# Redesigning a minibinder for a bacterial SnoaL-like domain-containing protein

Target sequence: MNTTTRTEMPTPVARYFTGMNALDGDAMAAAFAEDGMVNDIRREFLGRDAIRRWAEEESVAAKVVVTRFVQARAHHGDWIADVEVDGEYDKTGLPDPLVLTFYFSLDGDEVSRLIIIGNRPDEPES

Starting binder: QRKEFRFKAGARALKESAKSKSLREMAEKMLRSIFDEEALKEGIEFFRERGDKEAAEKFERLLEKA

Modelled complex:
């Protein structure tokens, strides 16, 4: 079996990105534990229902997809991926390409926490 | 229409993530989860009809390993 110290993507992480690129917010939310959490640049979404709404309203509605896996690594059972994304969102003031860091905390075969970090338009410039 | 958008996004992810074996494998794992064998065949045809040989070839490789 491949280990978590390799760059092989864990099943729940793959499930999340599969849902994202399939434009399927239910599938994205299903990757999470029932009491899972998303922190999208200081906005917190607690529980699968809130996460599903966030996925639909922030990701699927804007057709946000991964267009390149830039870097990824396992970190003590967690998984960190830098990914380029594209979509139909307002790109004014955003870098091109837009690279986000996804920090997945995992609990068994589910995501317990996803923290997204990147250069968003509302990020502090200082 | 969603299907065609997903084909294009998938081909882009495969092309752009080819920098290393591990990054390519991540894109491939994601796409095999999105597309079953029938969808991969549809994607190959979609790209061939549009003359995108590179994208068609990348989907062909996914199908060969499915």
């Amino acid at each position: 079996m491949n280990t978590t110290t390799r760059t092989e993507m864990p099943t729940p992480v793959a499930r999340y990105f599969t849902g994202m690129n399939a434009l399927d917010g239910d599938a994205m939310a299903a990757a999470f534990a029932e009491d899972g959490m998303v922190n999208d640049i200081r906005r917190e979404f607690l529980g699968r229902d809130a996460i599903r709404r966030w996925a639909e309203e922030e990701s699927v509605a804007a057709k946000v997809v991964v267009t390149r896996f830039v870097q990824a690594r396992a970190h003590h059972g967690d998984w960190i991926a830098d990914v380029e994304v594209d979509g139909e969102y307002d790109k004014t003031g955003l870098p091109d390409p837009l690279v986000l860091t996804f920090y997945f905390s995992l609990d068994g075969d589910e995501v317990s926490r996803l923290i997204i970090i990147g250069n968003r338009p509302d990020e502090p410039e200082s | 229409q969603r299907k065609e958008f997903r084909f294009k996004a998938g081909a882009r992810a495969l092309k752009e993530s080819a920098k290393s074996k591990s990054l390519r494998e991540m894109a491939e794992k994601m796409l095999r989860s999105i597309f079953d064998e029938e969808a991969l065949k549809e994607g190959i045809e979609f790209f061939r009809e549009r003359g995108d040989k590179e994208a068609a070839e990348k989907f062909e490789r996914l199908l060969e390993k499915a």

Every structure and outcome here is a computer prediction, not a laboratory measurement.

1. Carrying R24L and K29E, the binder is about unchanged in predicted binding, so the starting design remains the incumbent. Position 24, in helix 2, has no lasting target contact as arginine or leucine. Further along, K29 hydrogen-bonds to the backbone of target M9 and rests against A14, while glutamate only grazes both.

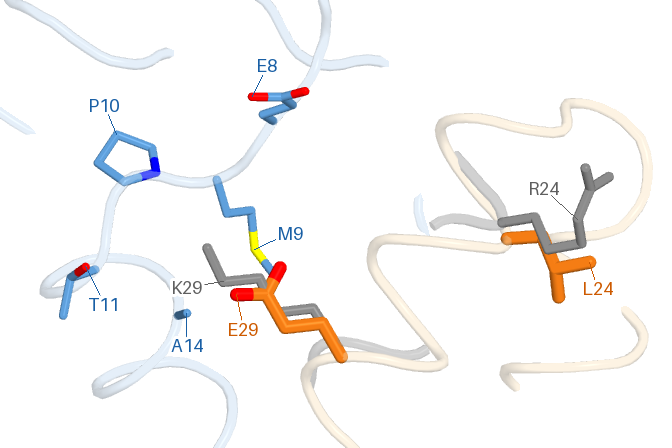
R24L and K29E with target M9 and A14, showing old side chains in gray, new ones in orange and target residues in blue. Throughout, dashed lines are the polar contacts of just the one model drawn; only those that persist from model to model count as bonds in the text.

2. When it comes to A9R, predicted binding gets much worse. Binder A9, in helix 1, sits against V65 on a target strand, and with arginine the model finds no reliable docking. A long, charged side chain probably cannot fit where a methyl group meets valine.

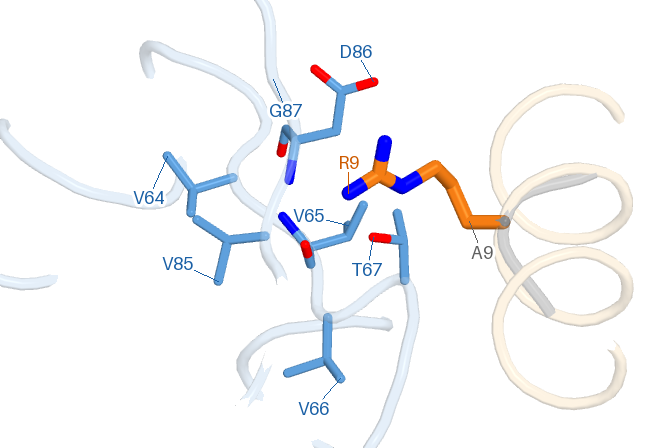
A9R overlaid on the incumbent's pose, near target V65 and T67.

3. If we introduce R6I, E16R and S17K, we see far looser predicted binding, with no dependable pose. In the incumbent's helix 1, R6 lies against target A22, E16 lies against R68, and S17 hydrogen-bonds to the backbone of F69. New positive charges near R68 could be repelled, but the three effects cannot be separated.

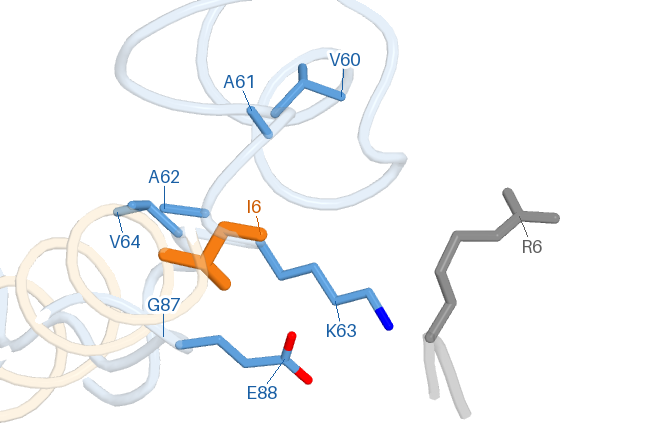
R6I overlaid on the incumbent's pose, near target A62, K63 and V64.

4. With K29E alone, the candidate likely ranks far below the incumbent as a binder, and its placement is uncertain. Glutamate cannot donate lysine's hydrogen bond to the target's M9 backbone. Yet candidate 1 tolerates the same loss, so that bond does not explain the result by itself.

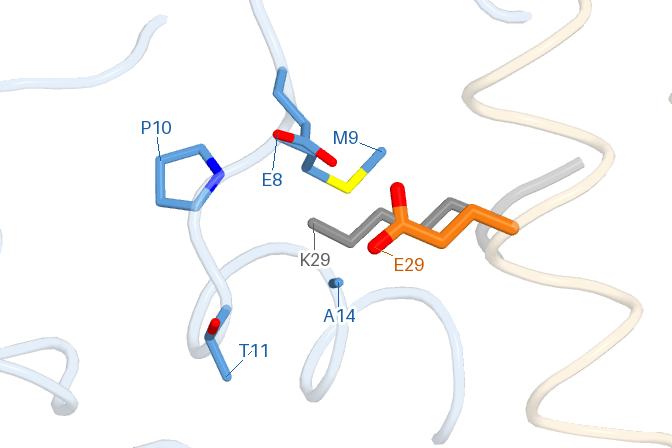
K29E beside target M9 and A14.

5. By the model's reckoning, the E16D variant is a much weaker binder than the incumbent. Aspartate keeps the negative charge but is one carbon shorter, and no clear binding mode emerges. It may hold that charge awkwardly near the target strand while losing glutamate's packing against R68.

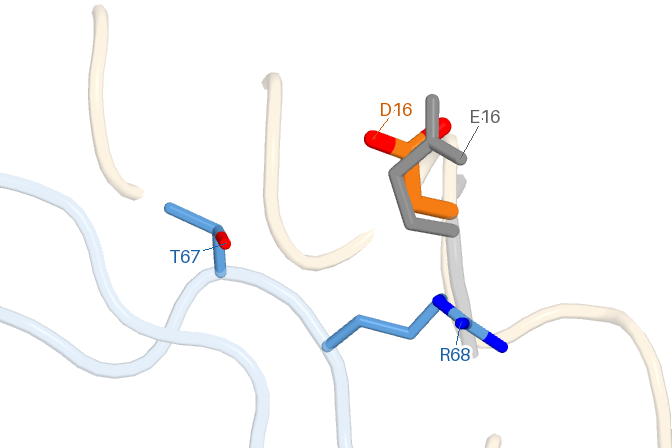
E16D beside target T67 and R68.

6. The F5V variant's predicted binding falls far short of the incumbent's. The binder's F5 ring, in helix 1, spans target L23, K63 and V65, whereas the valine version has no settled position. Valine is also hydrophobic, but is probably too small to cover this patch.

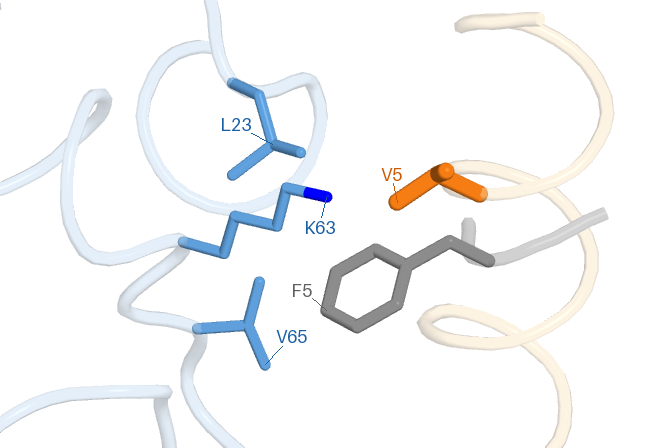
F5V with target L23, K63 and V65.

7. Carrying R12Q and K19Y, the binder is severely impaired in predicted binding and cannot be placed reliably. Its R12 packs against target T67 and D86 and forms a salt bridge with D86, while K19, in a loop, only brushes R68. Neutral glutamine cannot keep the bridge, making it the likelier cause, though tyrosine may contribute.

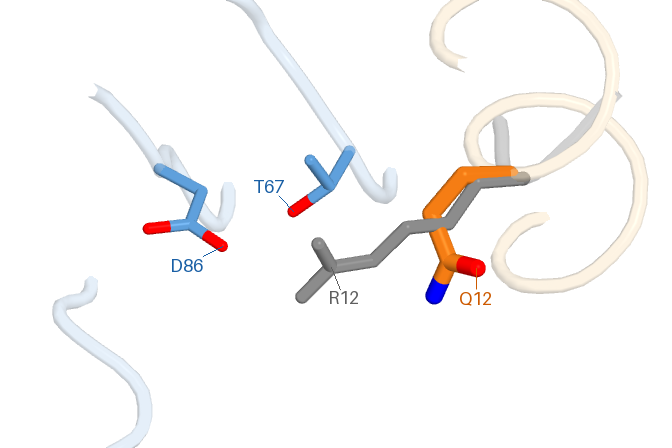
R12Q overlaid on the incumbent's pose, with target T67 and D86.

8. As for S22E and K29V, modelled binding gets much worse, leaving no trustworthy pose. Binder S22 makes only glancing contact with target T7. Valine at 29 gives up the hydrogen bond to target M9 and tends to suit helices poorly, but either change could be responsible.

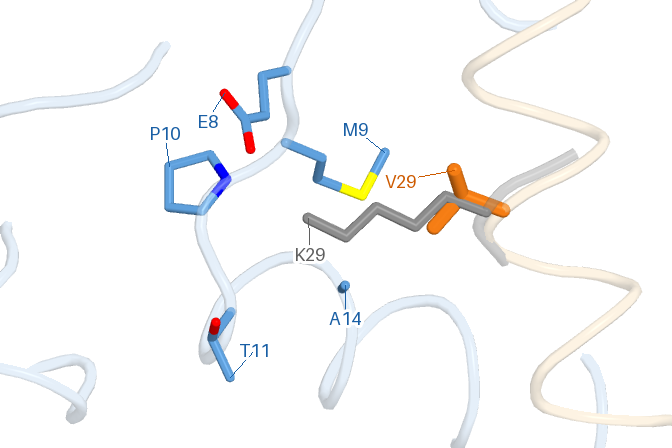
K29V near target M9 and A14.

9. If we introduce E16N, we see tighter predicted binding, and this candidate becomes the incumbent. Asparagine keeps the packing against target R68 and adds a hydrogen bond to the T67 backbone. It is about the size of the aspartate in candidate 5, but its neutral amide can donate a hydrogen bond, which plausibly makes the difference.

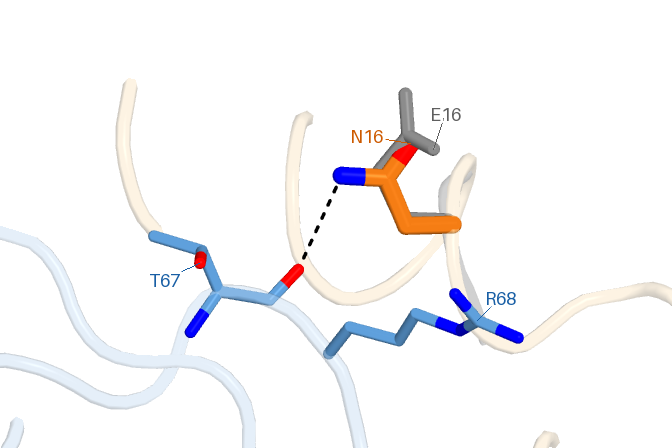
E16N beside target T67 and R68.

10. With R6I, M26F and I34G, the candidate likely ranks far below the incumbent as a binder, without a credible docked structure. Binder R6 meets target A22, M26 nestles among M9, F69, A72 and W79, and I34 covers T18, N21 and A22. A rigid ring may crowd methionine's pocket, and glycine removes isoleucine's packing, but no change is tested alone.

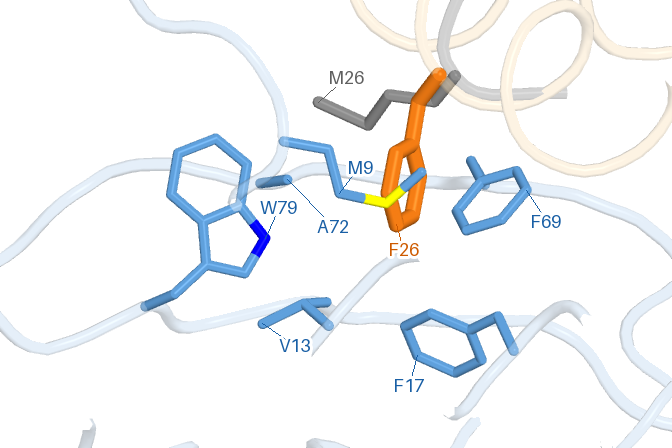
M26F overlaid on the incumbent's pose, among target M9, F69, A72 and W79.

11. By the model's reckoning, the variant with S22N and K29E is about as good a binder as the incumbent, which stays. Position 22 loses its light touch on target T7, and position 29 loses its hold on M9 and A14. As in candidate 1, lysine's contacts appear dispensable in some combinations.

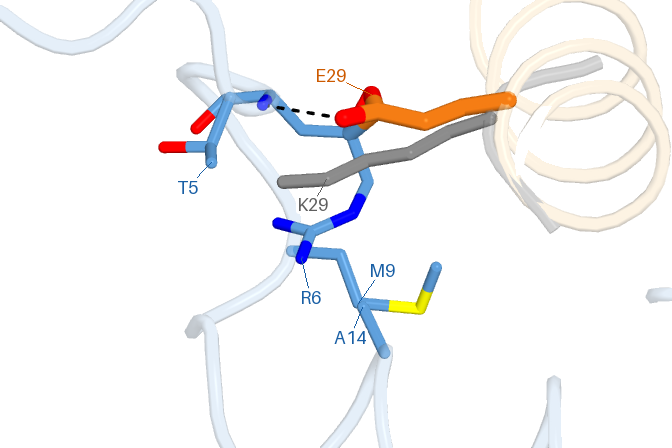
K29E near target M9 and A14.

12. With S17N and S22N, predicted binding badly underperforms the incumbent's, and the docking becomes uncertain. The binder's S17 hydroxyl bonds to the target's F69 backbone, while S22 merely skims T7. Since candidate 11 accepts S22N, suspicion falls on position 17.

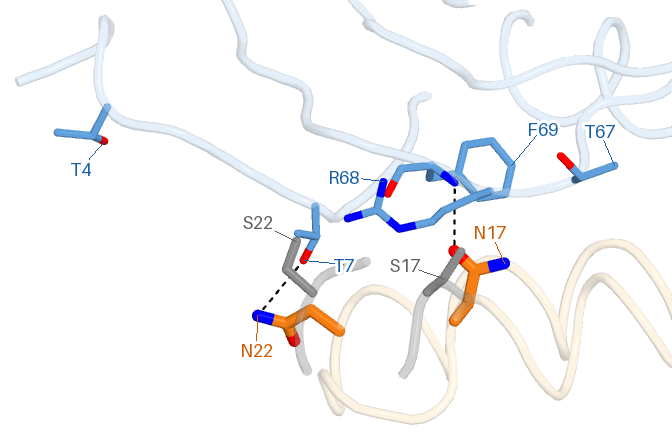
S17N and S22N near target T7, R68 and F69.

13. Carrying only S17N, the binder is greatly impaired in predicted binding, again without a reliable pose. This change is therefore enough on its own. Asparagine can form hydrogen bonds, but is probably too bulky to reach the target's F69 backbone with serine's geometry.

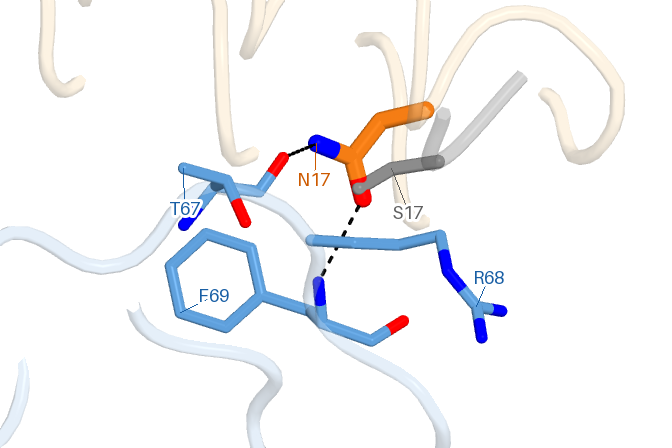
S17N with target T67, R68 and F69.

14. When it comes to S33G, predicted binding gets much worse. Binder S33, late in helix 2, rests on target T18, and the glycine version finds no definite placement. Losing that contact or loosening the helix could matter, at least in this sequence.

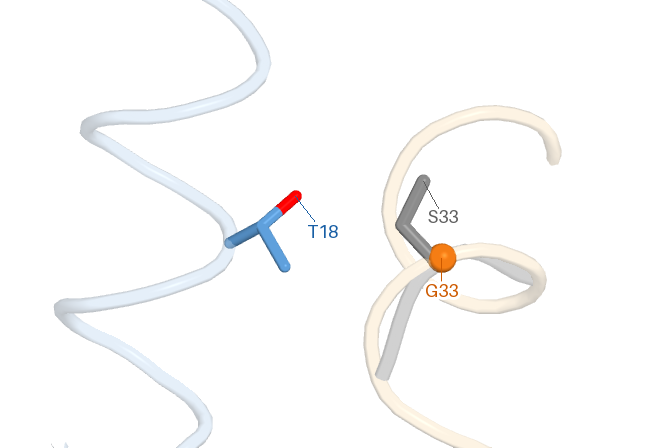
S33G overlaid on the incumbent's pose, beside target T18.

15. If we introduce Q1S, S22N and K29E, we see tighter predicted binding, and all three pass into the new incumbent. N22 brushes target R6 and T7, and E29 grazes target M9 and A14 without lysine's hydrogen bond. Only Q1S separates this from candidate 11, yet neither residue at position 1 steadily touches the target, so contacts do not explain the gain.

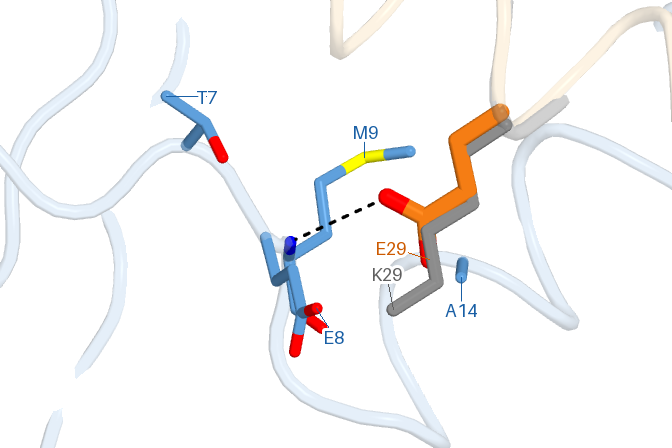
K29E near target E8, M9 and A14.

16. With K3E and S33G, the candidate likely ranks above the incumbent as a binder, and replaces it. Position 3 stays off the interface, and G33 now hardly meets target T18. The binder's M30 backbone gains a hydrogen bond to T18, while its N16 backbone loses one to target R68. Glycine may let helix 2 settle closer, but it does badly in candidate 14, so any benefit seems to depend on K3E or the changes adopted in between.

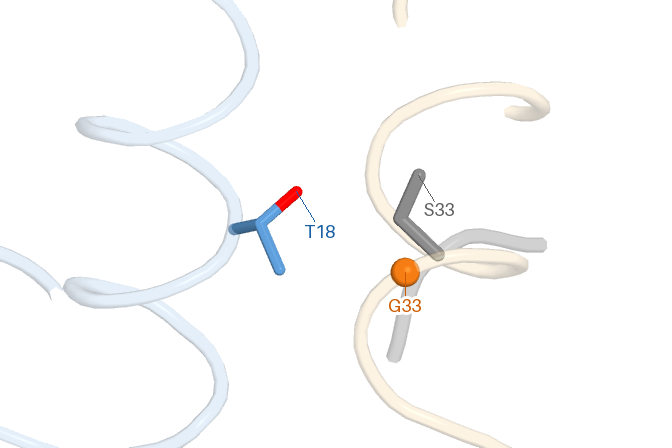
S33G beside target T18.

17. By the model's reckoning, the L40I variant is a stronger binder, and it becomes the incumbent. Position 40 lies in helix 3 and has no persistent target contact before or after. Elsewhere, binder R6 stops packing against target L23. These contacts do not account for the gain, which might come from the binder's internal packing.

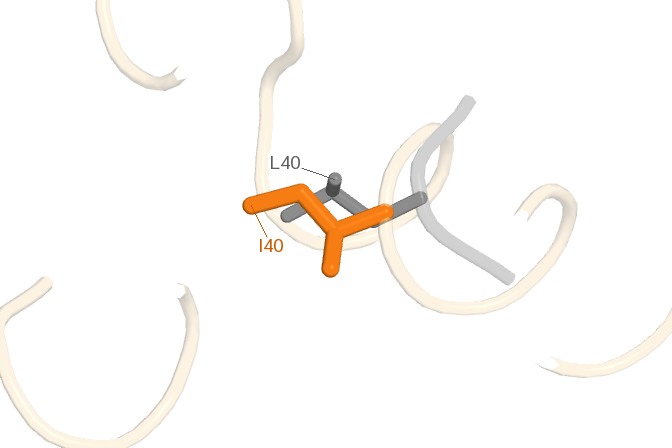
L40I, with no target residue close enough to draw.

18. With N16Q, S17H and E29D, predicted binding falls far below the incumbent's, and no convincing pose remains. Binder N16 and S17 bond to the target backbone at T67 and F69, and E29 now packs against M9. Larger residues may spoil both bonds, and the shorter aspartate may miss M9, but their shares are unknown.

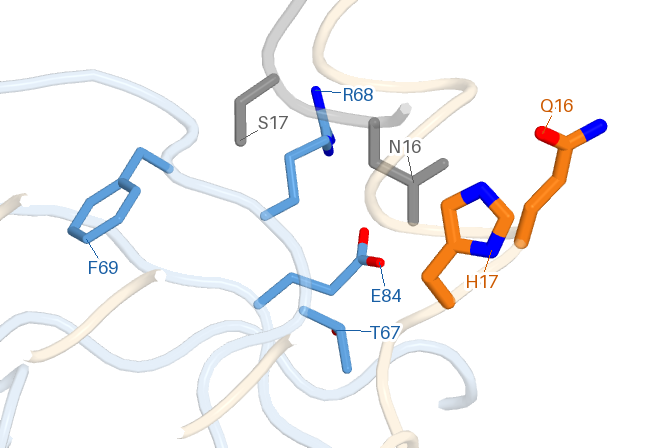
N16Q and S17H overlaid on the incumbent's pose, near target T67, R68 and F69.

19. Carrying S17W and G33S, the binder is heavily impaired in predicted binding and has no assured placement. Position 33, which barely reaches target T18, returns to the serine that earlier incumbents tolerate. Tryptophan is the likelier culprit, since it puts a large ring where serine bonds to the target's F69 backbone.

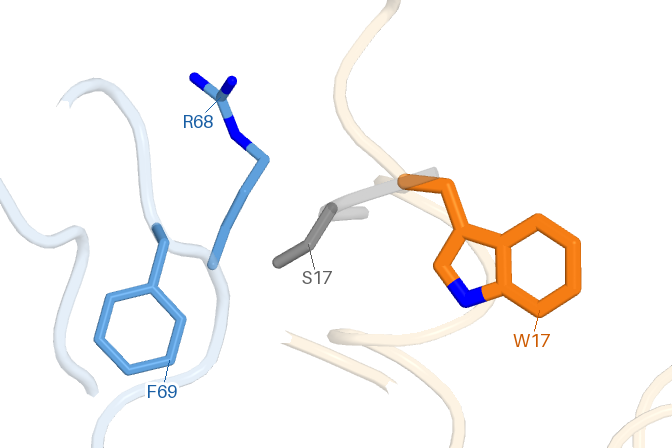
S17W beside target R68 and F69.

The best design overall is candidate 17, which carries Q1S, K3E, E16N, S22N, K29E, S33G and L40I. It is predicted to bind far better than the starting design, and its interface is modelled with confidence.

Final binder: SREEFRFKAGARALKNSAKSKNLREMAEEMLRGIFDEEAIKEGIEFFRERGDKEAAEKFERLLEKA

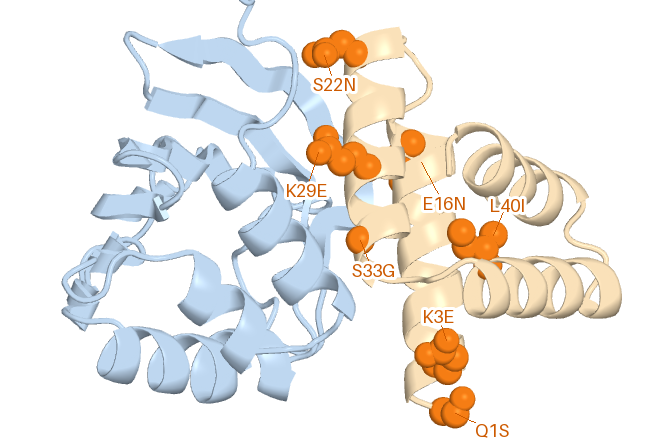
The final complex, with the target in pale blue, the binder in pale orange and side chains that differ from the start as orange spheres.

For this target, the predictions favor a helix 1 that fits closely along the strand from V65 to F69. That means a large hydrophobic side chain at binder position 5, a small one at 9, and probably arginine at 12 to pair with target D86. Asparagine at 16 and serine at 17 supply compact hydrogen-bonding groups for the target backbone at T67 and F69.

In helix 2, the modelled interface relies on hydrophobic residues. Binder L23, M26, A27 and M30 surround target F69, and I34 covers target T18, N21 and A22, though none of these is varied alone. Glutamate at 29 and glycine at 33 are favored only in combination with other changes.

The predictions argue against valine at binder position 5, arginine at 9, aspartate at 16 and anything larger than serine at 17, where every replacement tried appears in a much weaker candidate. Positions off the interface, such as 1 and 40, can also shift predicted binding, so each change is best judged in the sequence that will carry it.